# Mutating a nanobody against a DUF427 domain-containing protein

The target is a DUF427 domain-containing protein: MVSNTTPAARPVKIPGKDHPITIERNPSRVVVTVAGKVIVDTQDALTLCEAHYPAVVYVPRKDIDMTLLERTDHATYCPYKGDCAYFSIPAGGERAVNAVWTYENPYEAVAQIRNHLAFYPDRVDAIDERPAASTDN

The starting nanobody, numbered sequentially, is: EVQLVESGGGLVQPGGSLRLSCAASGFTLSKDDMSWVRQAPGKGLEWIGRISLFGTTIYNPSLQSLVTISRDNSKNTLYLQMNSLRAEDTATYYCARIEGDLYGHMDYWGQGTTVTVSS

Computed backbone of the complex, before any changes:
Amino acid sequence: MVSNTTPAARPVKIPGKDHPITIERNPSRVVVTVAGKVIVDTQDALTLCEAHYPAVVYVPRKDIDMTLLERTDHATYCPYKGDCAYFSIPAGGERAVNAVWTYENPYEAVAQIRNHLAFYPDRVDAIDERPAASTDN
Amino acid sequence: EVQLVESGGGLVQPGGSLRLSCAASGFTLSKDDMSWVRQAPGKGLEWIGRISLFGTTIYNPSLQSLVTISRDNSKNTLYLQMNSLRAEDTATYYCARIEGDLYGHMDYWGQGTTVTVSS
């Protein structure tokens, strides 16, 4: 664990026993709501589990109208996942600034999240995981 | 120089309550997302929750009824209120500053404060 020093070159780390990352298909219907409106409704989401953190839902970019989002120049870095880019959701106002993140060029170990977006649950109205295929009943 | 110093740990009986503090210096606490994490003896890290720069909180679902994260911006201090403590809550508790996505990469950590729940 590097406690207090950032090297000149950015560290790159591989997930393992001390920091596992798994990515699996999310079997639920995932619905994201902002400003009272559904902005995502997909059955093709992924669940990413990392280390000791709760699971994070990643939504395929194909299943959101990207005109609802505004790319910002906020950027961060994860040594396990790569460079992280951000979008705001203008309809959500100030609360929804940088409410969406994505790894456009994720490292090999997490390549599956390429072309997926994730949402801060406290910067949107809701991220609901519902039973899949209600019409199949 | 960024520093985080946790305090308020100690011995507490089961069923008791305790409030931990995390004093921040070298940065304005309310401009960053902050988290609490704990590590029981011989165990891995367990994420407790976070508070955003907007003051909204997200908790580990298994702990959400037992803990509350708050802050006092005038004192640049983060708090963790814990209630109905059990022996399994014995751990070293850390506050950390979040860099990156929701749970992120925690770039600065405190030294921790130890809570022992024992009769």

The structures here are computed, so every effect on binding is a prediction rather than a measurement.

## 1. Position 56

The first mutation is T to S at position 56 in CDR2, where threonine rests against target D122 and hydrogen-bonds to it. Predicted binding is on par with the starting sequence, which remains the working design. Serine keeps both interactions, so the methyl group seems dispensable.

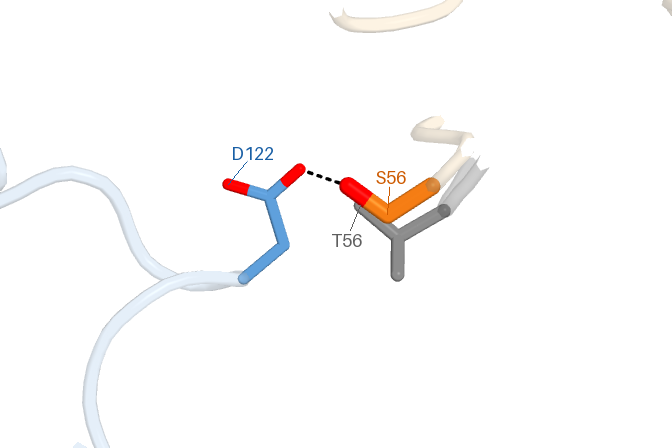
T to S at position 56 beside target D122, with the old side chain gray, the new one orange and target residues blue. Each close-up shows one of several predicted models, with close polar atoms joined by dashes; the text counts only contacts that most of the models share.

## 2. Position 52

Next is S to R at position 52, a CDR2 serine that only grazes target D122. With this mutation, predicted binding is greatly weakened. No reliable bound structure emerges, so the cause is uncertain, though arginine may be too bulky here despite its complementary charge.

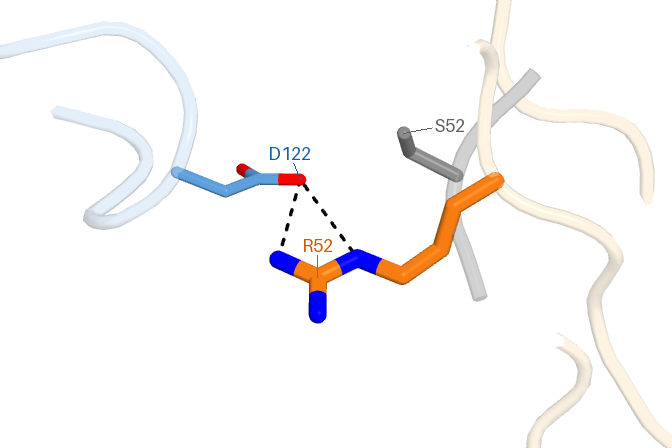
S to R at position 52, with target D122.

## 3. Position 33

D to F at position 33 replaces the CDR1 aspartate that forms a salt bridge with target R123. This variant is predicted to bind far more weakly than the working design. It cannot be placed confidently on the target, but losing the charge pair is a plausible cause.

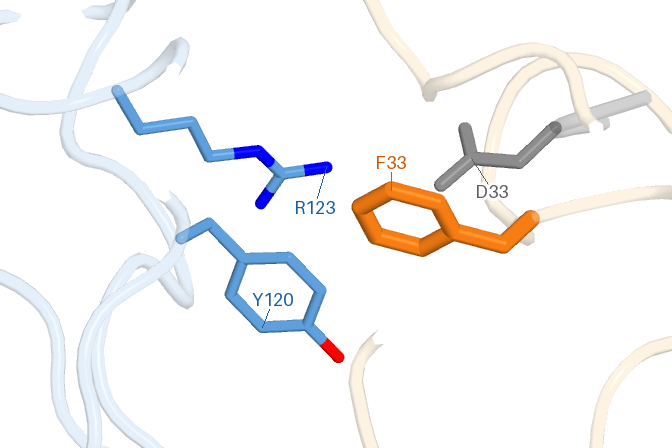
D to F at position 33, with target Y120 and R123.

## 4. Position 103

Y to W at position 103 enlarges a CDR3 ring that lies against target Y53, P54 and V56. The flag here is a predicted loss of affinity. Tryptophan keeps Y53 and P54 and hydrogen-bonds to the P54 backbone, but leaves V56. In the binder's framework, L45 and W47 lose target H52, and W47 also loses P54, suggesting that the larger ring disturbs neighboring packing.

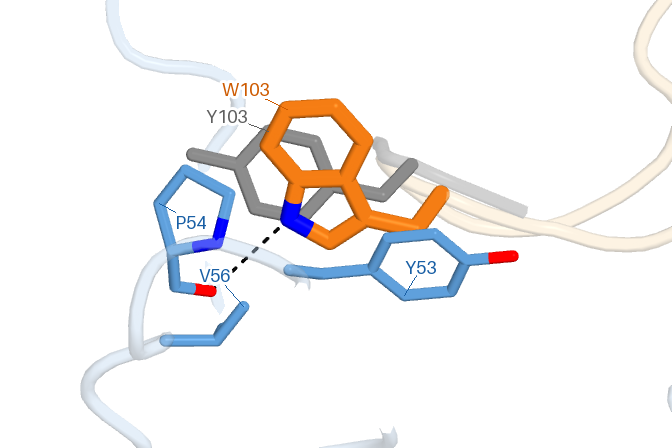
Y to W at position 103, with target Y53, P54 and V56.

## 5. Position 102

L to F at position 102 changes a CDR3 leucine nestled against target W101, Y120 and P121. Computed binding is about level with the working design, so leucine stays. Phenylalanine covers the same residues, apparently fitting this nonpolar patch. Binder T56 switches its hydrogen bond from target D122 to R95, and binder G100 loses its backbone bond to Y120.

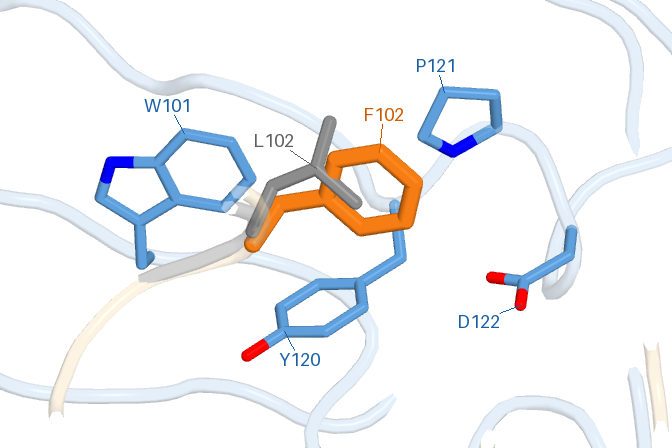
L to F at position 102, with target W101, Y120, P121 and D122.

## 6. Position 102

L to A at position 102 trims that same leucine to a methyl group. Once it is introduced, modeled binding weakens. Alanine still touches target W101 and Y120 but falls short of P121, probably burying less hydrophobic surface.

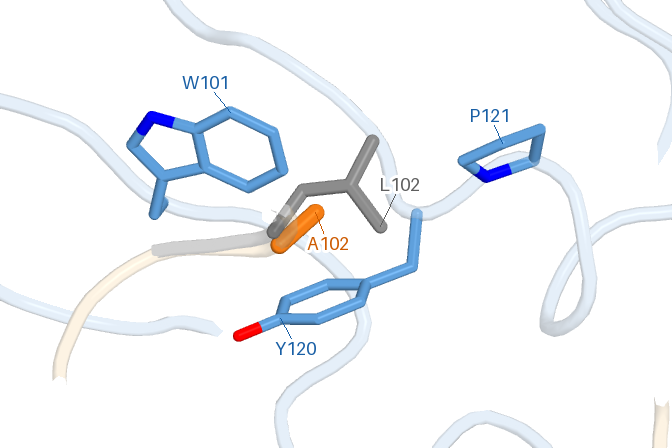
L to A at position 102, with target W101, Y120 and P121.

## 7. Position 102

L to D at position 102 puts a carboxylate where leucine meets target W101, Y120 and P121. This variant is expected to bind more weakly than the working design. Aspartate retains only W101, and binder G100 loses its backbone bond to Y120. New contacts elsewhere apparently cannot offset placing a charge against nonpolar rings.

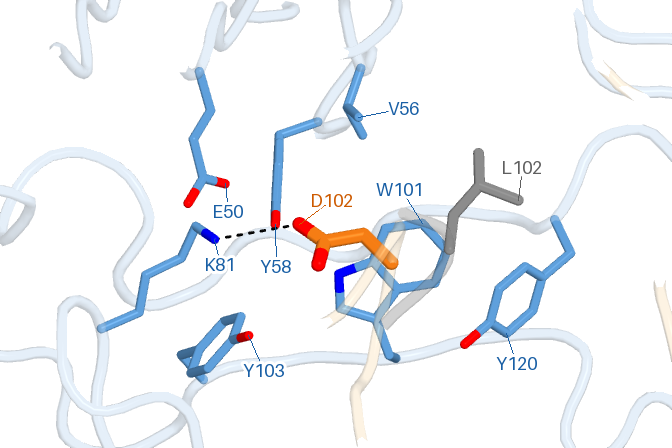
L to D at position 102, with target residues including K81, W101 and Y120.

## 8. Position 103

Y to I at position 103 swaps the ring spanning target Y53, P54 and V56 for a branched aliphatic group. The prediction flags an affinity loss. Isoleucine reaches only Y53, while binder I58 and L102 both lose target P121. It likely lacks the reach and flat face that this patch favors.

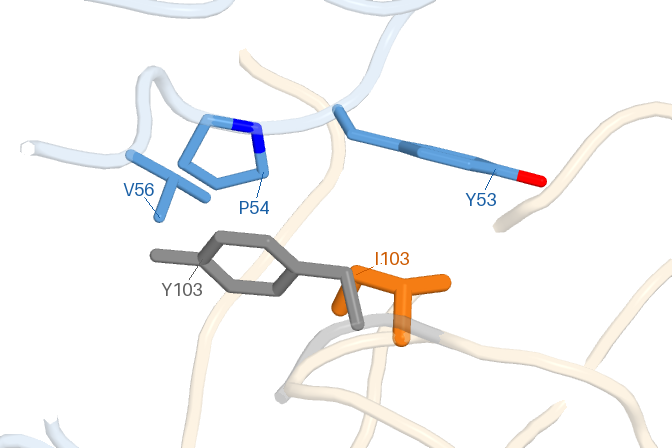
Y to I at position 103, with target Y53, P54 and V56.

## 9. Position 101

D to E at position 101 lengthens a CDR3 acid that pairs with target K81, leans on target W101 and hydrogen-bonds to target Y103. Predicted binding is better than before, and this variant becomes the working design.

Glutamate keeps those interactions, adds packing against target C84, Y86 and Y103, and makes a backbone hydrogen bond with Y86. Binder G100 gives up its backbone bonds, while binder L102 and G104 form new ones to target Y120 and Y53, respectively. The extra methylene probably seats the loop more snugly, outweighing the nearby negative charge of target E50.

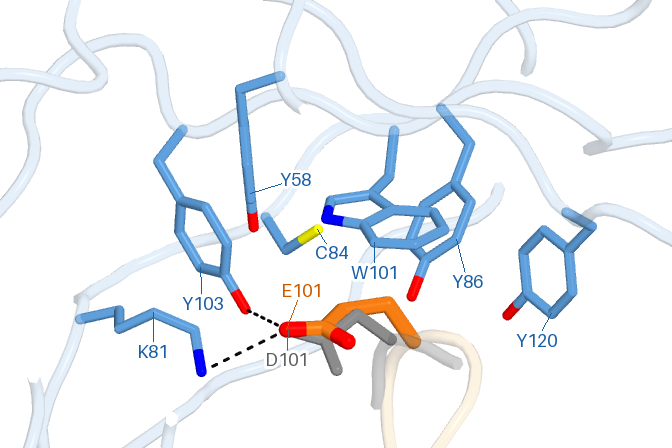
D to E at position 101, with target residues including K81, C84, Y86, W101 and Y103.

## 10. Position 101

E to Y at position 101 replaces that glutamate, salt-bridged to target K81, with a neutral ring. Introducing it sharply weakens predicted binding. Tyrosine hydrogen-bonds to K81 and touches target W101 and Y103, but the salt bridge and the contacts with target C84 and Y86 disappear, and the nanobody shifts. Both lost charge and added bulk may contribute.

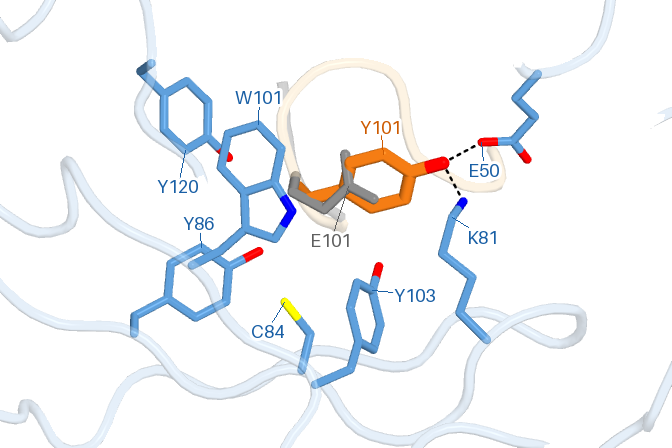
E to Y at position 101, with target residues including E50, K81, W101 and Y103.

## 11. Position 106

M to V at position 106 shortens a CDR3 side chain resting on target Y53. This variant is computed to bind about as strongly as the working design, which keeps methionine. Valine hardly reaches Y53, suggesting that this contact contributes little.

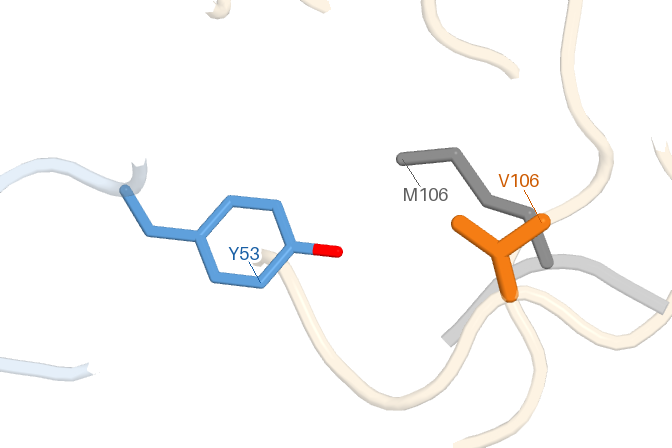
M to V at position 106, with target Y53.

## 12. Position 102

L to P at position 102 alters the leucine that contacts target W101, Y120 and P121 and now also bonds to Y120 through its backbone. This one is flagged for lower predicted affinity. Proline loses P121 and that hydrogen bond, although binder G100 picks up a bond to Y120. Its shorter reach and missing amide hydrogen are likely reasons.

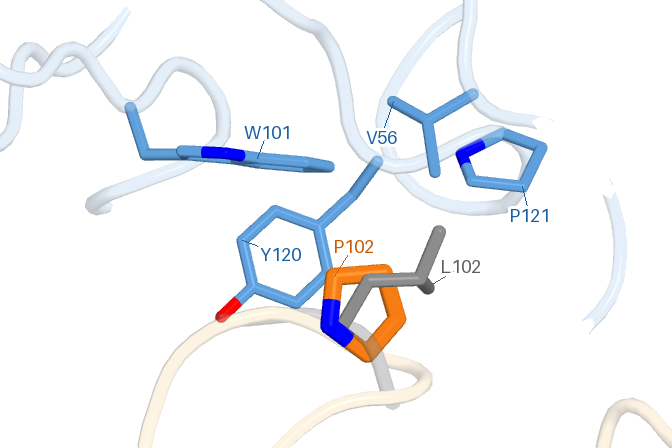
L to P at position 102, with target V56, W101, Y120 and P121.

## 13. Position 102

L to I at position 102 moves the branch point of the side chain facing target W101, Y120 and P121. Expected binding is comparable to the working design, and leucine is retained. Isoleucine preserves the packing and the backbone bond, so hydrophobic bulk seems to matter more than exact shape.

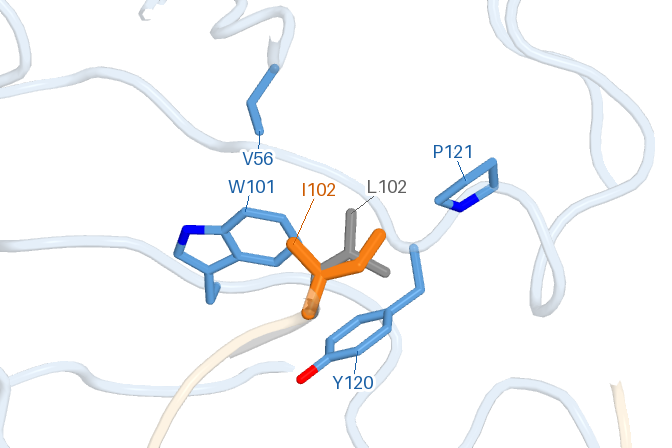
L to I at position 102, with target V56, W101, Y120 and P121.

## 14. Position 33

D to I at position 33 exchanges the acidic partner of target R123 for an aliphatic residue. With it in the working design, predicted binding drops steeply. There is again no trustworthy complex to inspect, but the similar results for isoleucine and phenylalanine point toward the missing salt bridge.

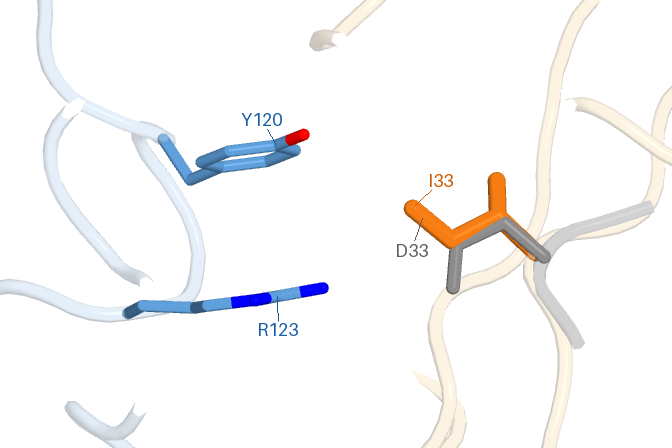
D to I at position 33, with target Y120 and R123.

## 15. Position 105

H to V at position 105 replaces a CDR3 histidine that, in the working design, only brushes target Y53, Y77, C78 and P79. This variant is predicted to bind more strongly and becomes the working design, carrying E101 with it.

Valine settles against P79, plausibly because a compact hydrophobe suits the proline ring. Binder W47 gains target Y53, binder I58 moves from target P121 to P54, and binder S52 hydrogen-bonds to target D122. Meanwhile, binder R50 loses its salt bridge to D122 and binder L45 leaves target H52, so the net effect may not be purely local.

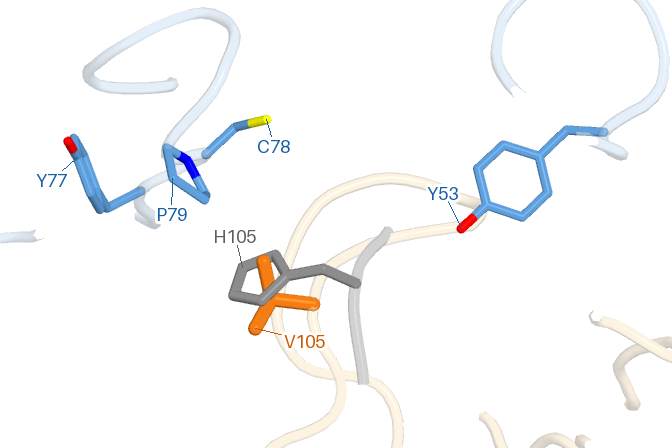
H to V at position 105, with target Y53, Y77, C78 and P79.

## 16. Position 103

Y to I at position 103 returns, now alongside binder E101 and V105, with tyrosine still covering target Y53, P54 and V56. The flag is a large predicted affinity loss, so tyrosine stays. Isoleucine misses V56 and the nanobody moves, costing binder E101 its contact with target C84 and binder L102 its backbone bond to target Y120. The tyrosine may help position the whole loop.

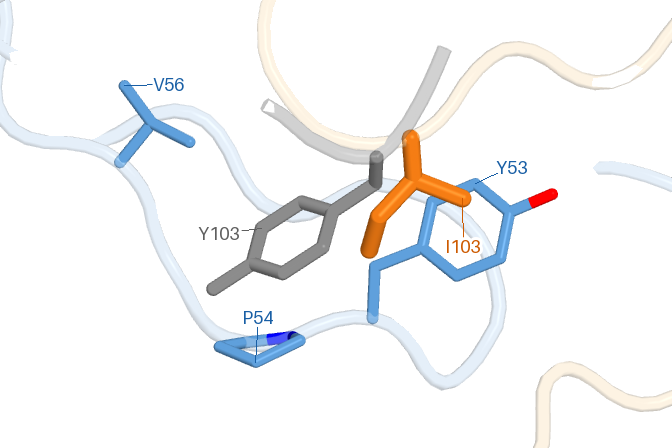
Y to I at position 103, with target Y53, P54 and V56.

## What the predictions favor

The best design combines D to E at position 101 with H to V at position 105, and is predicted to bind far better than the start: EVQLVESGGGLVQPGGSLRLSCAASGFTLSKDDMSWVRQAPGKGLEWIGRISLFGTTIYNPSLQSLVTISRDNSKNTLYLQMNSLRAEDTATYYCARIEGELYGVMDYWGQGTTVTVSS

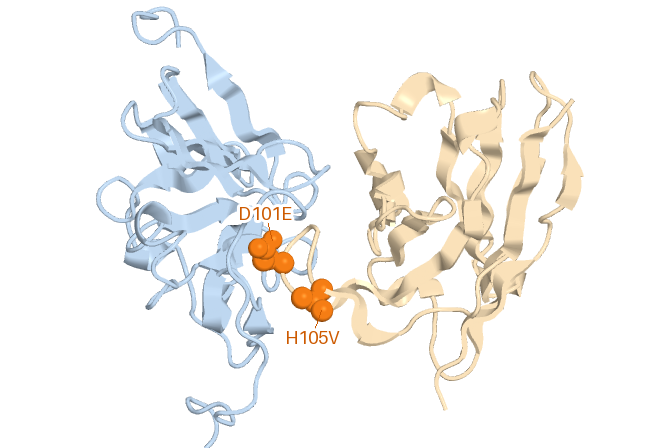
The final complex, with the target pale blue, the binder pale orange and the side chains that differ from the start as orange spheres.

In CDR3, the predictions favor glutamate at 101 to pair with target K81, and a sizable hydrophobe at 102 (leucine, isoleucine or phenylalanine) against target W101, Y120 and P121. They also favor tyrosine at 103 across target Y53, P54 and V56, and valine at 105 against target P79. Outside that loop, they favor keeping binder D33 opposite target R123 and the small S52 beside target D122. Binder positions 56 and 106 tolerate the smaller residues tried.

For predicted affinity, the choices to avoid are hydrophobes at 33, arginine at 52, tyrosine at 101, alanine, aspartate or proline at 102, and tryptophan or isoleucine at 103.